The target is YecD, a bacterial protein of the isochorismatase family. The site we are looking at is built from helices and loops, where proline, methionine and other nonpolar side chains lie among charged groups and exposed backbone.

Here is the target sequence: MDETIYPQGRTALLCVDPYNDFLAEDGKMWPALSEVSKTVDLHANLIKIRAAVREAGHPIFILPHHRHRTGDFEGWAHLTPFQAAAHDHKMFAEGSRGGDWYEGFGPDHGDIVVKEHWGASSFANTDLDVQLRQRGITHVIFIGAIANTCIEASARYAAELGYHVTLVRDATAALSPDALHAAHEINGPTYAHAILTTAEVVGKLRSRA

And here is our starting design, a 75-residue minibinder: SIRERRVEKLVERLERILNTDFDTSDEDQVDFNMRMLALSVGLNPDDFEVIEDGGEFFLYDIREGKLYKAKRKPK

Folding the sequences together gives this model.
């Protein structure tokens, strides 16, 4: 039995890039993400864990990827291949359905939306760390997309900053079963303090022992 | 070769997309998802093009001049 506990007042759920273009069935990248998403029952698990976190009274943070806007990357010398493809295809376009929050994952009253990140890590050039520190957060639980890129980059850096890090095996999207496996079974064990299923996290959040 | 194995994975994953409820008439979305899959297996997306001909789909490897059929299951 995993011994992880989630202290009241010090725990947050971090929802990485919860946009329709990743998570909605009509999203630009859903065709590539759907195999893994259906296999792990992603949408149901996202709903379950968010509900359990709210019931337990822990804050929810939304960690948005940069929305596509005209003029992006003007003067940039070193675009990544993802940045180039996402720009060309207007991924997460501001004002589009694709750039809107996945149903039920937009901010409610009290939720924290941090500044948009330009690459993979939600900490890079954002206010995420200061927002967490000012609220006394020491334990973070990552869900959303994508397990071996944005989630992994953010979670690894959180561990380096001294947070207790939980990855949730079946509450993340990936482009292949191999990518999901790499994130949770190969890379994650080198830095994450807990790697759990949605059911395990929900059980721990609801425990009174 | 490592690259050849990666191209085989790309073709396999493209086939899986084409066998879902995905609307394959949206050529921009087909191209975008092919490019994301290429990145996911360590390939340069600019080396590839998806070609539709007669209701069948092909992955064209521009760099090597090779054409791969992406098999679609009959409904």
């Amino acid at each position: 039995m995993d011994e992880t506990i989630y202290p009241q007042g010090r725990t947050a759920l971090l929802c990485v890039d919860p946009y329709n273009d990743f998570l909605a069935e009509d999203g630009k990248m859903w065709p590539a993400l759907s195999e893994v998403s259906k296999t792990v029952d992603l949408h149901a698990n996202l709903i379950k864990i968010r509900a359990a976190v709210r019931e337990a009274g822990h804050p929810i943070f939304i960690l948005p990827h940069h929305r596509h806007r005209t003029g992006d990357f003007e003067g940039w010398a070193h675009l990544t291949p993802f940045q180039a493809a996402a720009h060309d295809h207007k991924m997460f376009a501001e004002g589009s359905r694709g750039g809107d929050w996945y149903e039920g994952f937009g901010p409610d009253h009290g939720d924290i939306v941090v500044k948009e990140h330009w690459g993979a890590s939600s900490f890079a050039n954002t206010d995420l760390d200061v927002q967490l520190r000012q609220r006394g957060i020491t334990h973070v639980i990552f869900i959303g997309a994508i397990a071996n890129t944005c989630i992994e980059a953010s979670a690894r850096y959180a561990a380096e900053l001294g947070y207790h890090v939980t990855l949730v095996r079946d509450a993340t999207a990936a482009l292949s079963p191999d990518a999901l496996h790499a994130a949770h079974e190969i890379n994650g064990p080198t830095y994450a303090h807990a790697i759990l299923t949605t059911a395990e996290v929900v059980g721990k959040l609801r425990s009174r022992a | 070769s490592i690259r050849e194995r990666r191209v085989e994975k790309l073709v396999e994953r493209l086939e899986r997309i084409l066998n879902t409820d995905f609307d394959t008439s949206d050529e921009d979305q087909v191209d975008f998802n092919m490019r994301m899959l290429a990145l996911s297996v360590g390939l340069n997306p600019d080396d590839f093009e998806v070609i539709e001909d007669g209701g069948e789909f092909f992955l064209y490897d521009i760099r090597e001049g090779k054409l791969y059929k992406a098999k679609r299951k009959p409904k």

Every structure and outcome that follows is computed, not measured. The binder's first helix meets target P31, E35, S176 and D178. Its second helix runs along the target's G27 to A32 stretch and reaches P81, F82, H89 and L175. We compare each variant with the best design so far, which we call the reference.

## Variant 1: R13Q

The R13Q variant's engagement with the target likely remains steady. In the first helix, arginine rests against target S176 and forms a salt bridge with D178. Neutral glutamine gives up the bridge and only grazes L175 and S176, so that charge pair seems dispensable here. We keep the starting design.

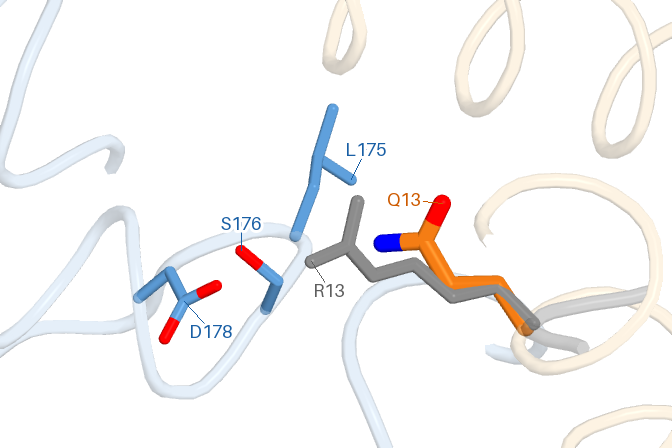
R13Q beside target L175, S176 and D178, with the old side chain in gray, the new one in orange and target residues in blue. Here and below, any dashes link polar atoms that lie close in one sampled model; only those that persist from model to model count as bonds in the text.

## Variant 2: Q29E+F32Y

For Q29E+F32Y, predicted affinity is greatly diminished. In the reference, these second-helix residues are well engaged: Q29 hydrogen-bonds to the backbone of target G27, and F32 nestles among K28, M29, A85, H89 and M91. The variant cannot be placed reliably, so we have no new contacts to read. The added charge, the added hydroxyl or both could be responsible, and we keep neither edit.

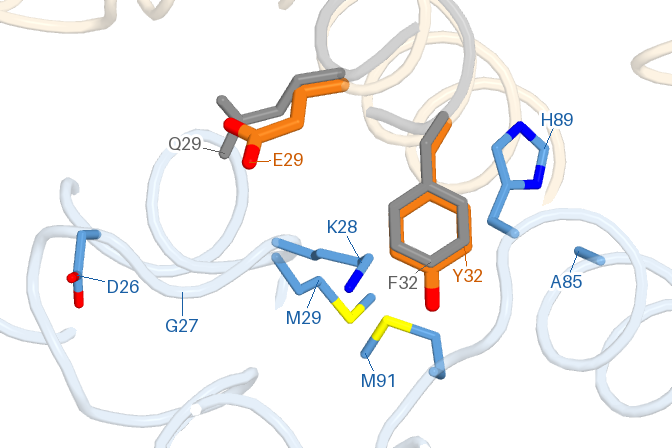
Q29E+F32Y with target residues including G27, K28, M29 and H89.

## Variant 3: N33E

N33E in the binder is expected to lower affinity sharply. From the second helix, asparagine hydrogen-bonds to the backbone of target K28 and A32. Glutamate keeps only the A32 bond, and binder Q29 also loses its bond to target G27. A plausible reason is that an amide can both donate and accept hydrogen bonds, whereas a carboxylate only accepts. N33 stays.

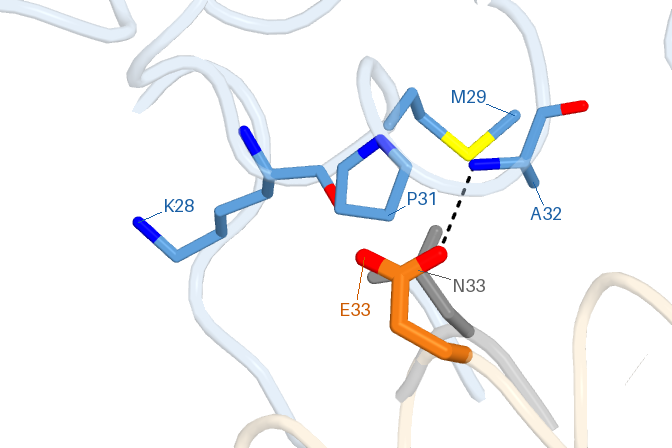
N33E with target K28, M29, P31 and A32.

## Variant 4: F32L

Against the reference, F32L likely wins on binding. Leucine keeps the ring's contacts with target K28, M29, H89 and M91, lets go of A85, and gains a hydrogen bond from its backbone to H89. Elsewhere, binder R16 stops leaning on target E35. Perhaps the smaller side chain lets the second helix settle more comfortably. This becomes our reference.

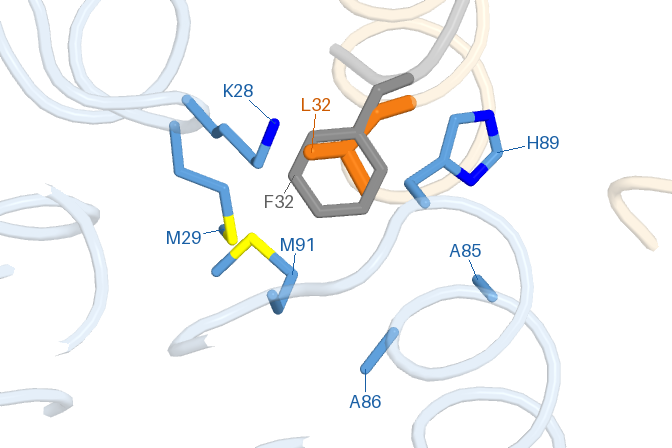
F32L among target K28, M29, A85, A86, H89 and M91.

## Variant 5: I17A

Put simply, I17A is predicted to make this binder stick more tightly. Both side chains touch target P31 from the first helix. With alanine, though, binder R16 leans on target E35 again, binder T20 reaches P31, and binder M36 reaches A86. Trimming the side chain may let its neighbors draw closer to the target. We carry I17A forward with F32L.

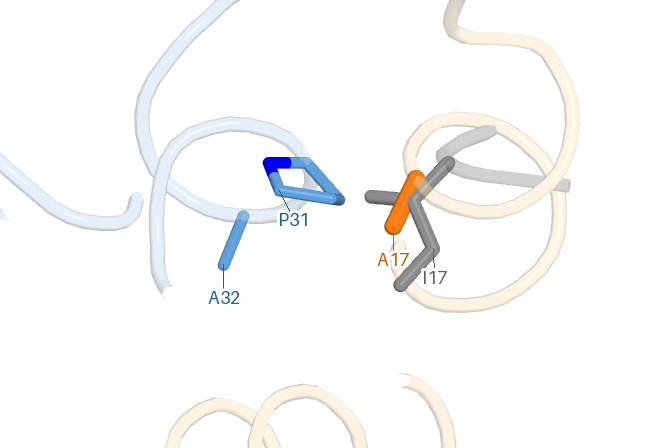
I17A beside target P31 and A32.

## Variant 6: D28E

D28E likely leaves complex formation unaffected. Early in the second helix, either acid lies against target H89. The charge is the same and the extra length finds no new partner, which may explain the tie. We keep D28.

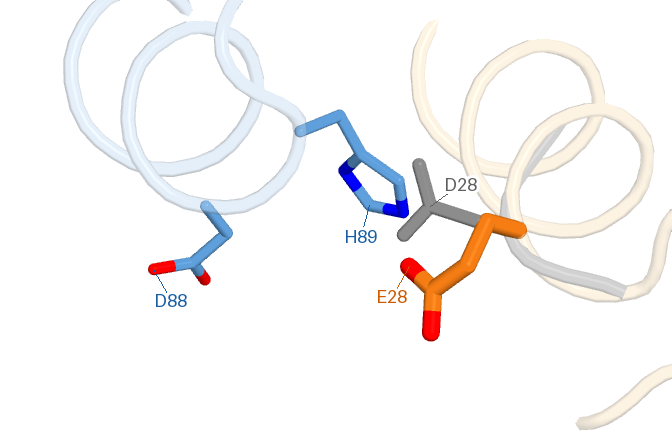
D28E near target D88 and H89.

## Variant 7: N33L

With N33L, engagement with the target likely fades. Leucine touches target M29 and P31, but its side chain cannot make asparagine's hydrogen bonds to the K28 and A32 backbone. Binder Q29 also loses its bond to G27 and its packing against K28. Taken with N33E, this suggests that the amide itself matters, and the reference stands.

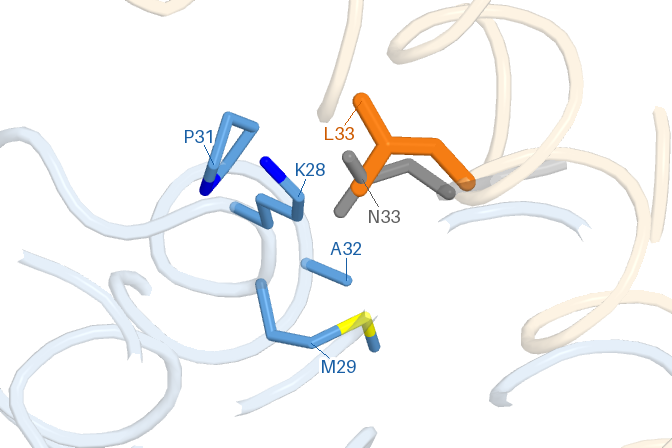
N33L with target K28, M29, P31 and A32.

## Variant 8: R13Q+Q29L

For R13Q+Q29L, predicted affinity is retained. Glutamine at 13 again gives up the salt bridge to target D178. Leucine at 29 stays against target K28 but drops the hydrogen bonds to the G27 and K28 backbone. Apparently some polar contacts can be spared, although one edit could be masking the other. Neither is carried forward.

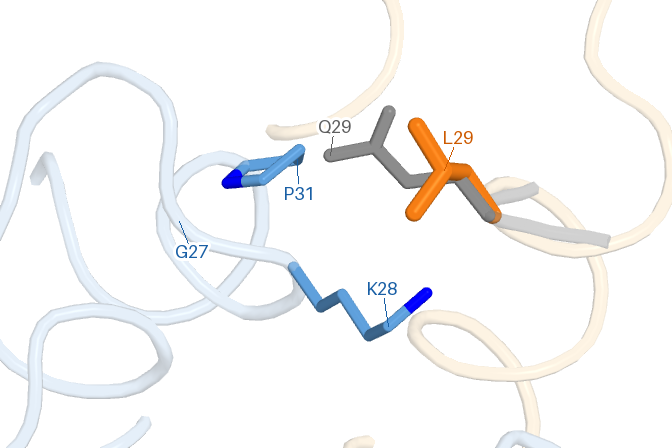
Q29L beside target G27, K28 and P31.

## Variant 9: T20W

T20W is expected to lower affinity for the target. In the loop after the first helix, threonine touches target P31. Tryptophan lies against E35 and K38 instead, while binder Q29 shifts its packing from target K28 to P31. The large ring may not fit where threonine sits, and its new contacts do not seem to compensate. T20 stays.

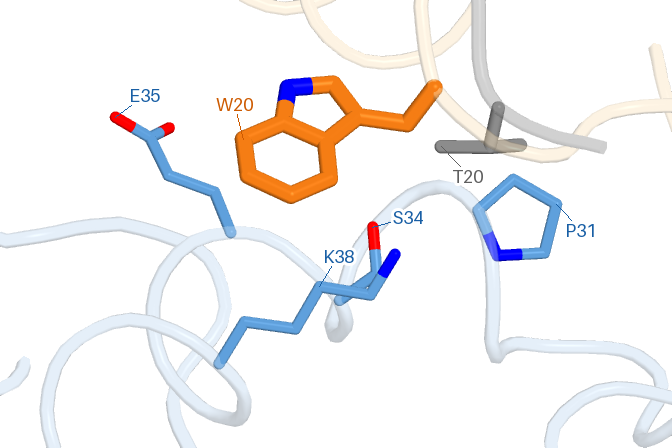
T20W with target P31, S34, E35 and K38.

## Variant 10: A17N

Against the reference, A17N likely loses on binding, and by a wide margin. Asparagine still touches target P31 and even hydrogen-bonds to its backbone. But binder T20 leaves P31, binder Q29 stops resting on K28, and binder M36 trades A86 for L175. Burying a polar group means stripping away its water, and here that may cost more than the new bond repays. We keep alanine.

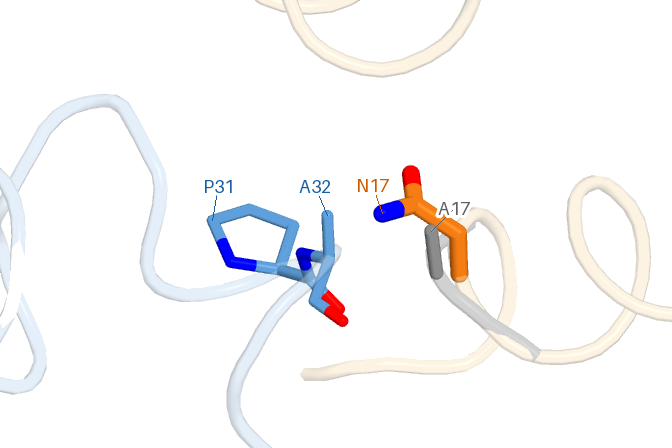
A17N beside target P31 and A32.

## Variant 11: L39I+R72Y

In short, L39I+R72Y is predicted to tighten the binder's hold. Late in the second helix, isoleucine meets target P81 just as leucine does. Position 72, in a loop, makes no lasting contact with the target as either residue. The contacts do not explain the gain, and we cannot credit either edit alone. Both join the reference.

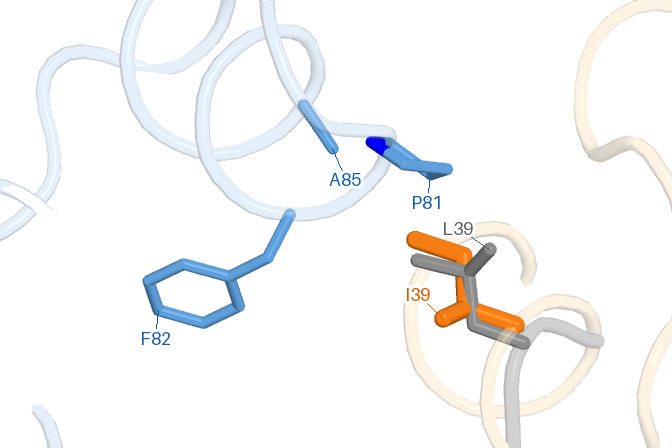
L39I near target P81, F82 and A85.

## Variant 12: A17V

A17V likely makes little difference to complex formation. Valine keeps the contact with target P31 and adds A32, while binder T20 slips off P31. That looks like an even trade, suggesting room for a modest nonpolar side chain. Alanine remains in the reference.

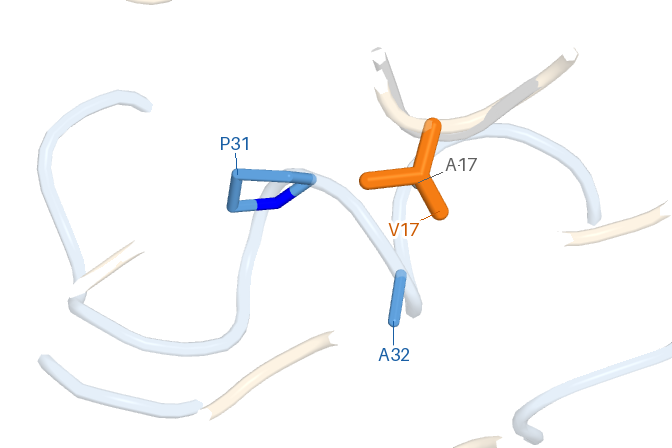
A17V beside target P31 and A32.

## Variant 13: R13K+T20K

The R13K+T20K variant's engagement with the target likely fades steeply. Lysine at 13 keeps a hydrogen bond to target S176 but loses the D178 salt bridge. Lysine at 20 leaves target P31 and finds no stable partner. Binder A17 also loses P31, and binder Q29 no longer rests on K28. Since R13Q tolerates losing the bridge, we might suspect the disruption around P31, but neither lysine is tested alone. Both are set aside.

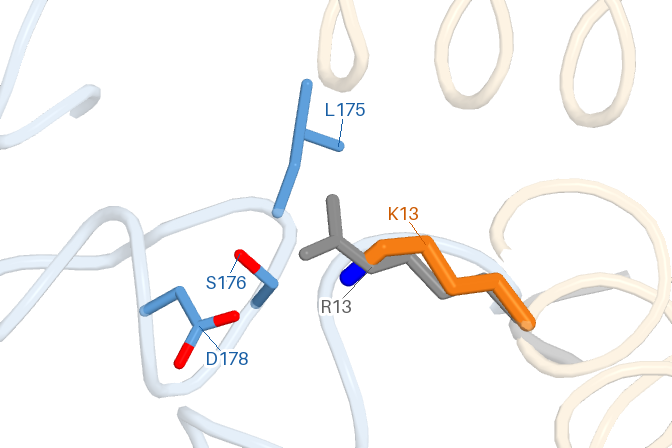
R13K with target L175, S176 and D178.

## Variant 14: M36Y

With M36Y, modelled affinity holds at about the reference level. Midway along the second helix, methionine lies against target M29, F82, A85 and A86. Tyrosine swaps A86 for L175. Binder N33 gains target M29 and binder I39 gains F82, but the bond from the L32 backbone to target H89 disappears. These changes may cancel out, and we keep methionine.

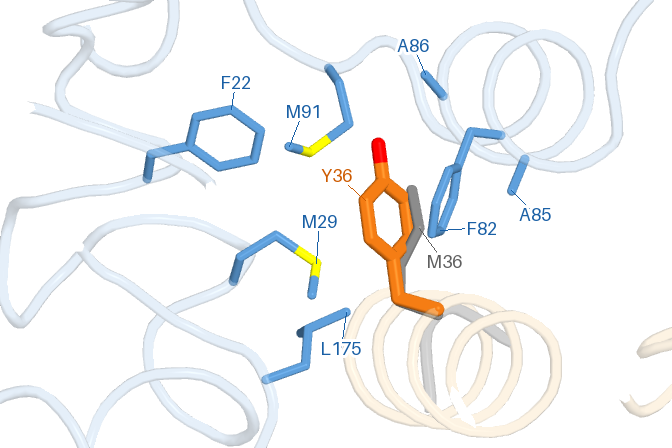
M36Y among target residues including M29, F82, A85, A86 and L175.

## Variant 15: F22E

F22E in the binder is expected to reduce affinity. This loop phenylalanine sits against target P31, whereas glutamate only brushes E25 and W30. Binder D28 gains a backbone hydrogen bond to target H89, and binder Q29 loses its packing against K28. The probable cost is replacing the proline's nonpolar cover with a charge. F22 stays.

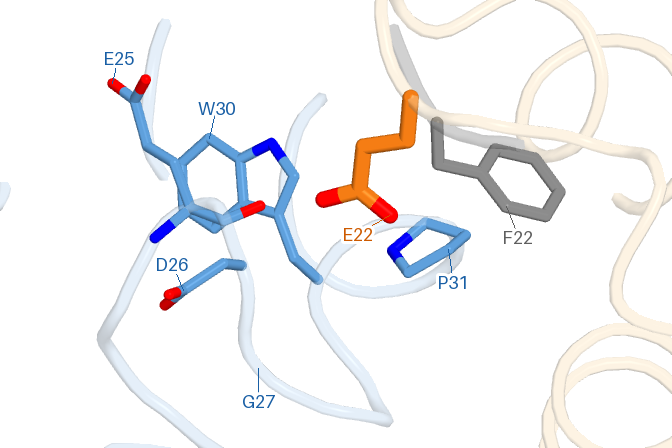
F22E with target E25, D26, G27, W30 and P31.

## Variant 16: M36F

Against the reference, M36F likely ties on binding. Phenylalanine keeps methionine's partners and adds target M91 and L175, while binder N33 and I39 again reach M29 and F82, respectively. This nonpolar patch seems to accommodate a ring, yet wider contact brings no predicted gain. The reference is unchanged.

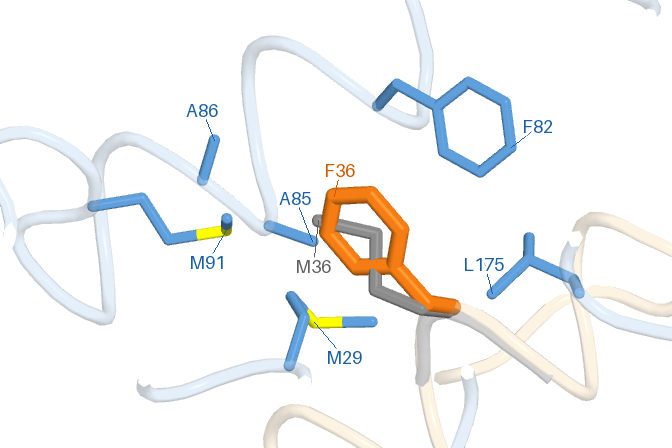
M36F among target M29, F82, A85, A86, M91 and L175.

## What YecD wants from a binder

The best design overall carries I17A+F32L+L39I+R72Y. It is predicted to bind far better than the start, and its interface is modelled with confidence.

Here is its sequence: SIRERRVEKLVERLERALNTDFDTSDEDQVDLNMRMLAISVGLNPDDFEVIEDGGEFFLYDIREGKLYKAKYKPK

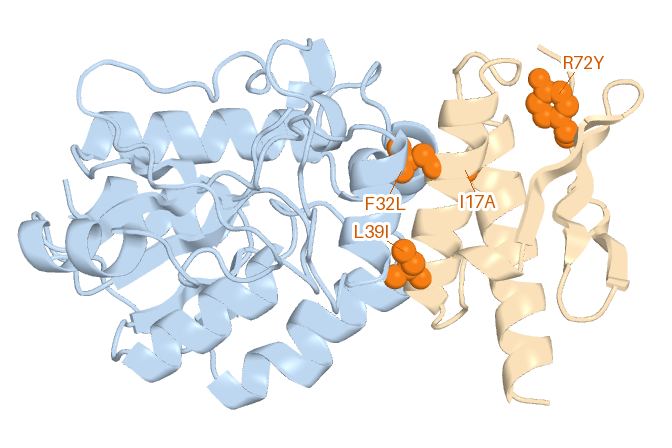
The whole final complex, with the target in pale blue, the binder in pale orange and the side chains of I17A+F32L+L39I+R72Y as orange spheres.

So what should we take away? The predictions favor a second helix with asparagine at 33, its amide bonded to the backbone of target K28 and A32. Next door, at 32, they prefer leucine to phenylalanine. Position 36 faces target M29 and F82 and accepts methionine or an aromatic ring about equally. Isoleucine at 39 and tyrosine at 72 are supported only as a pair.

Around target P31, the predictions favor a close, largely nonpolar cover: alanine or valine at binder position 17, compact threonine at 20 and phenylalanine at 22. The salt bridge from binder R13 and the hydrogen bonds from binder Q29 look more negotiable.

They advise against glutamate or leucine at 33, asparagine at 17, tryptophan at 20 and glutamate at 22, along with the combinations Q29E+F32Y and R13K+T20K. Above all, they favor a binder that fits snugly around the target's P31 and offers an amide to the backbone on either side of it.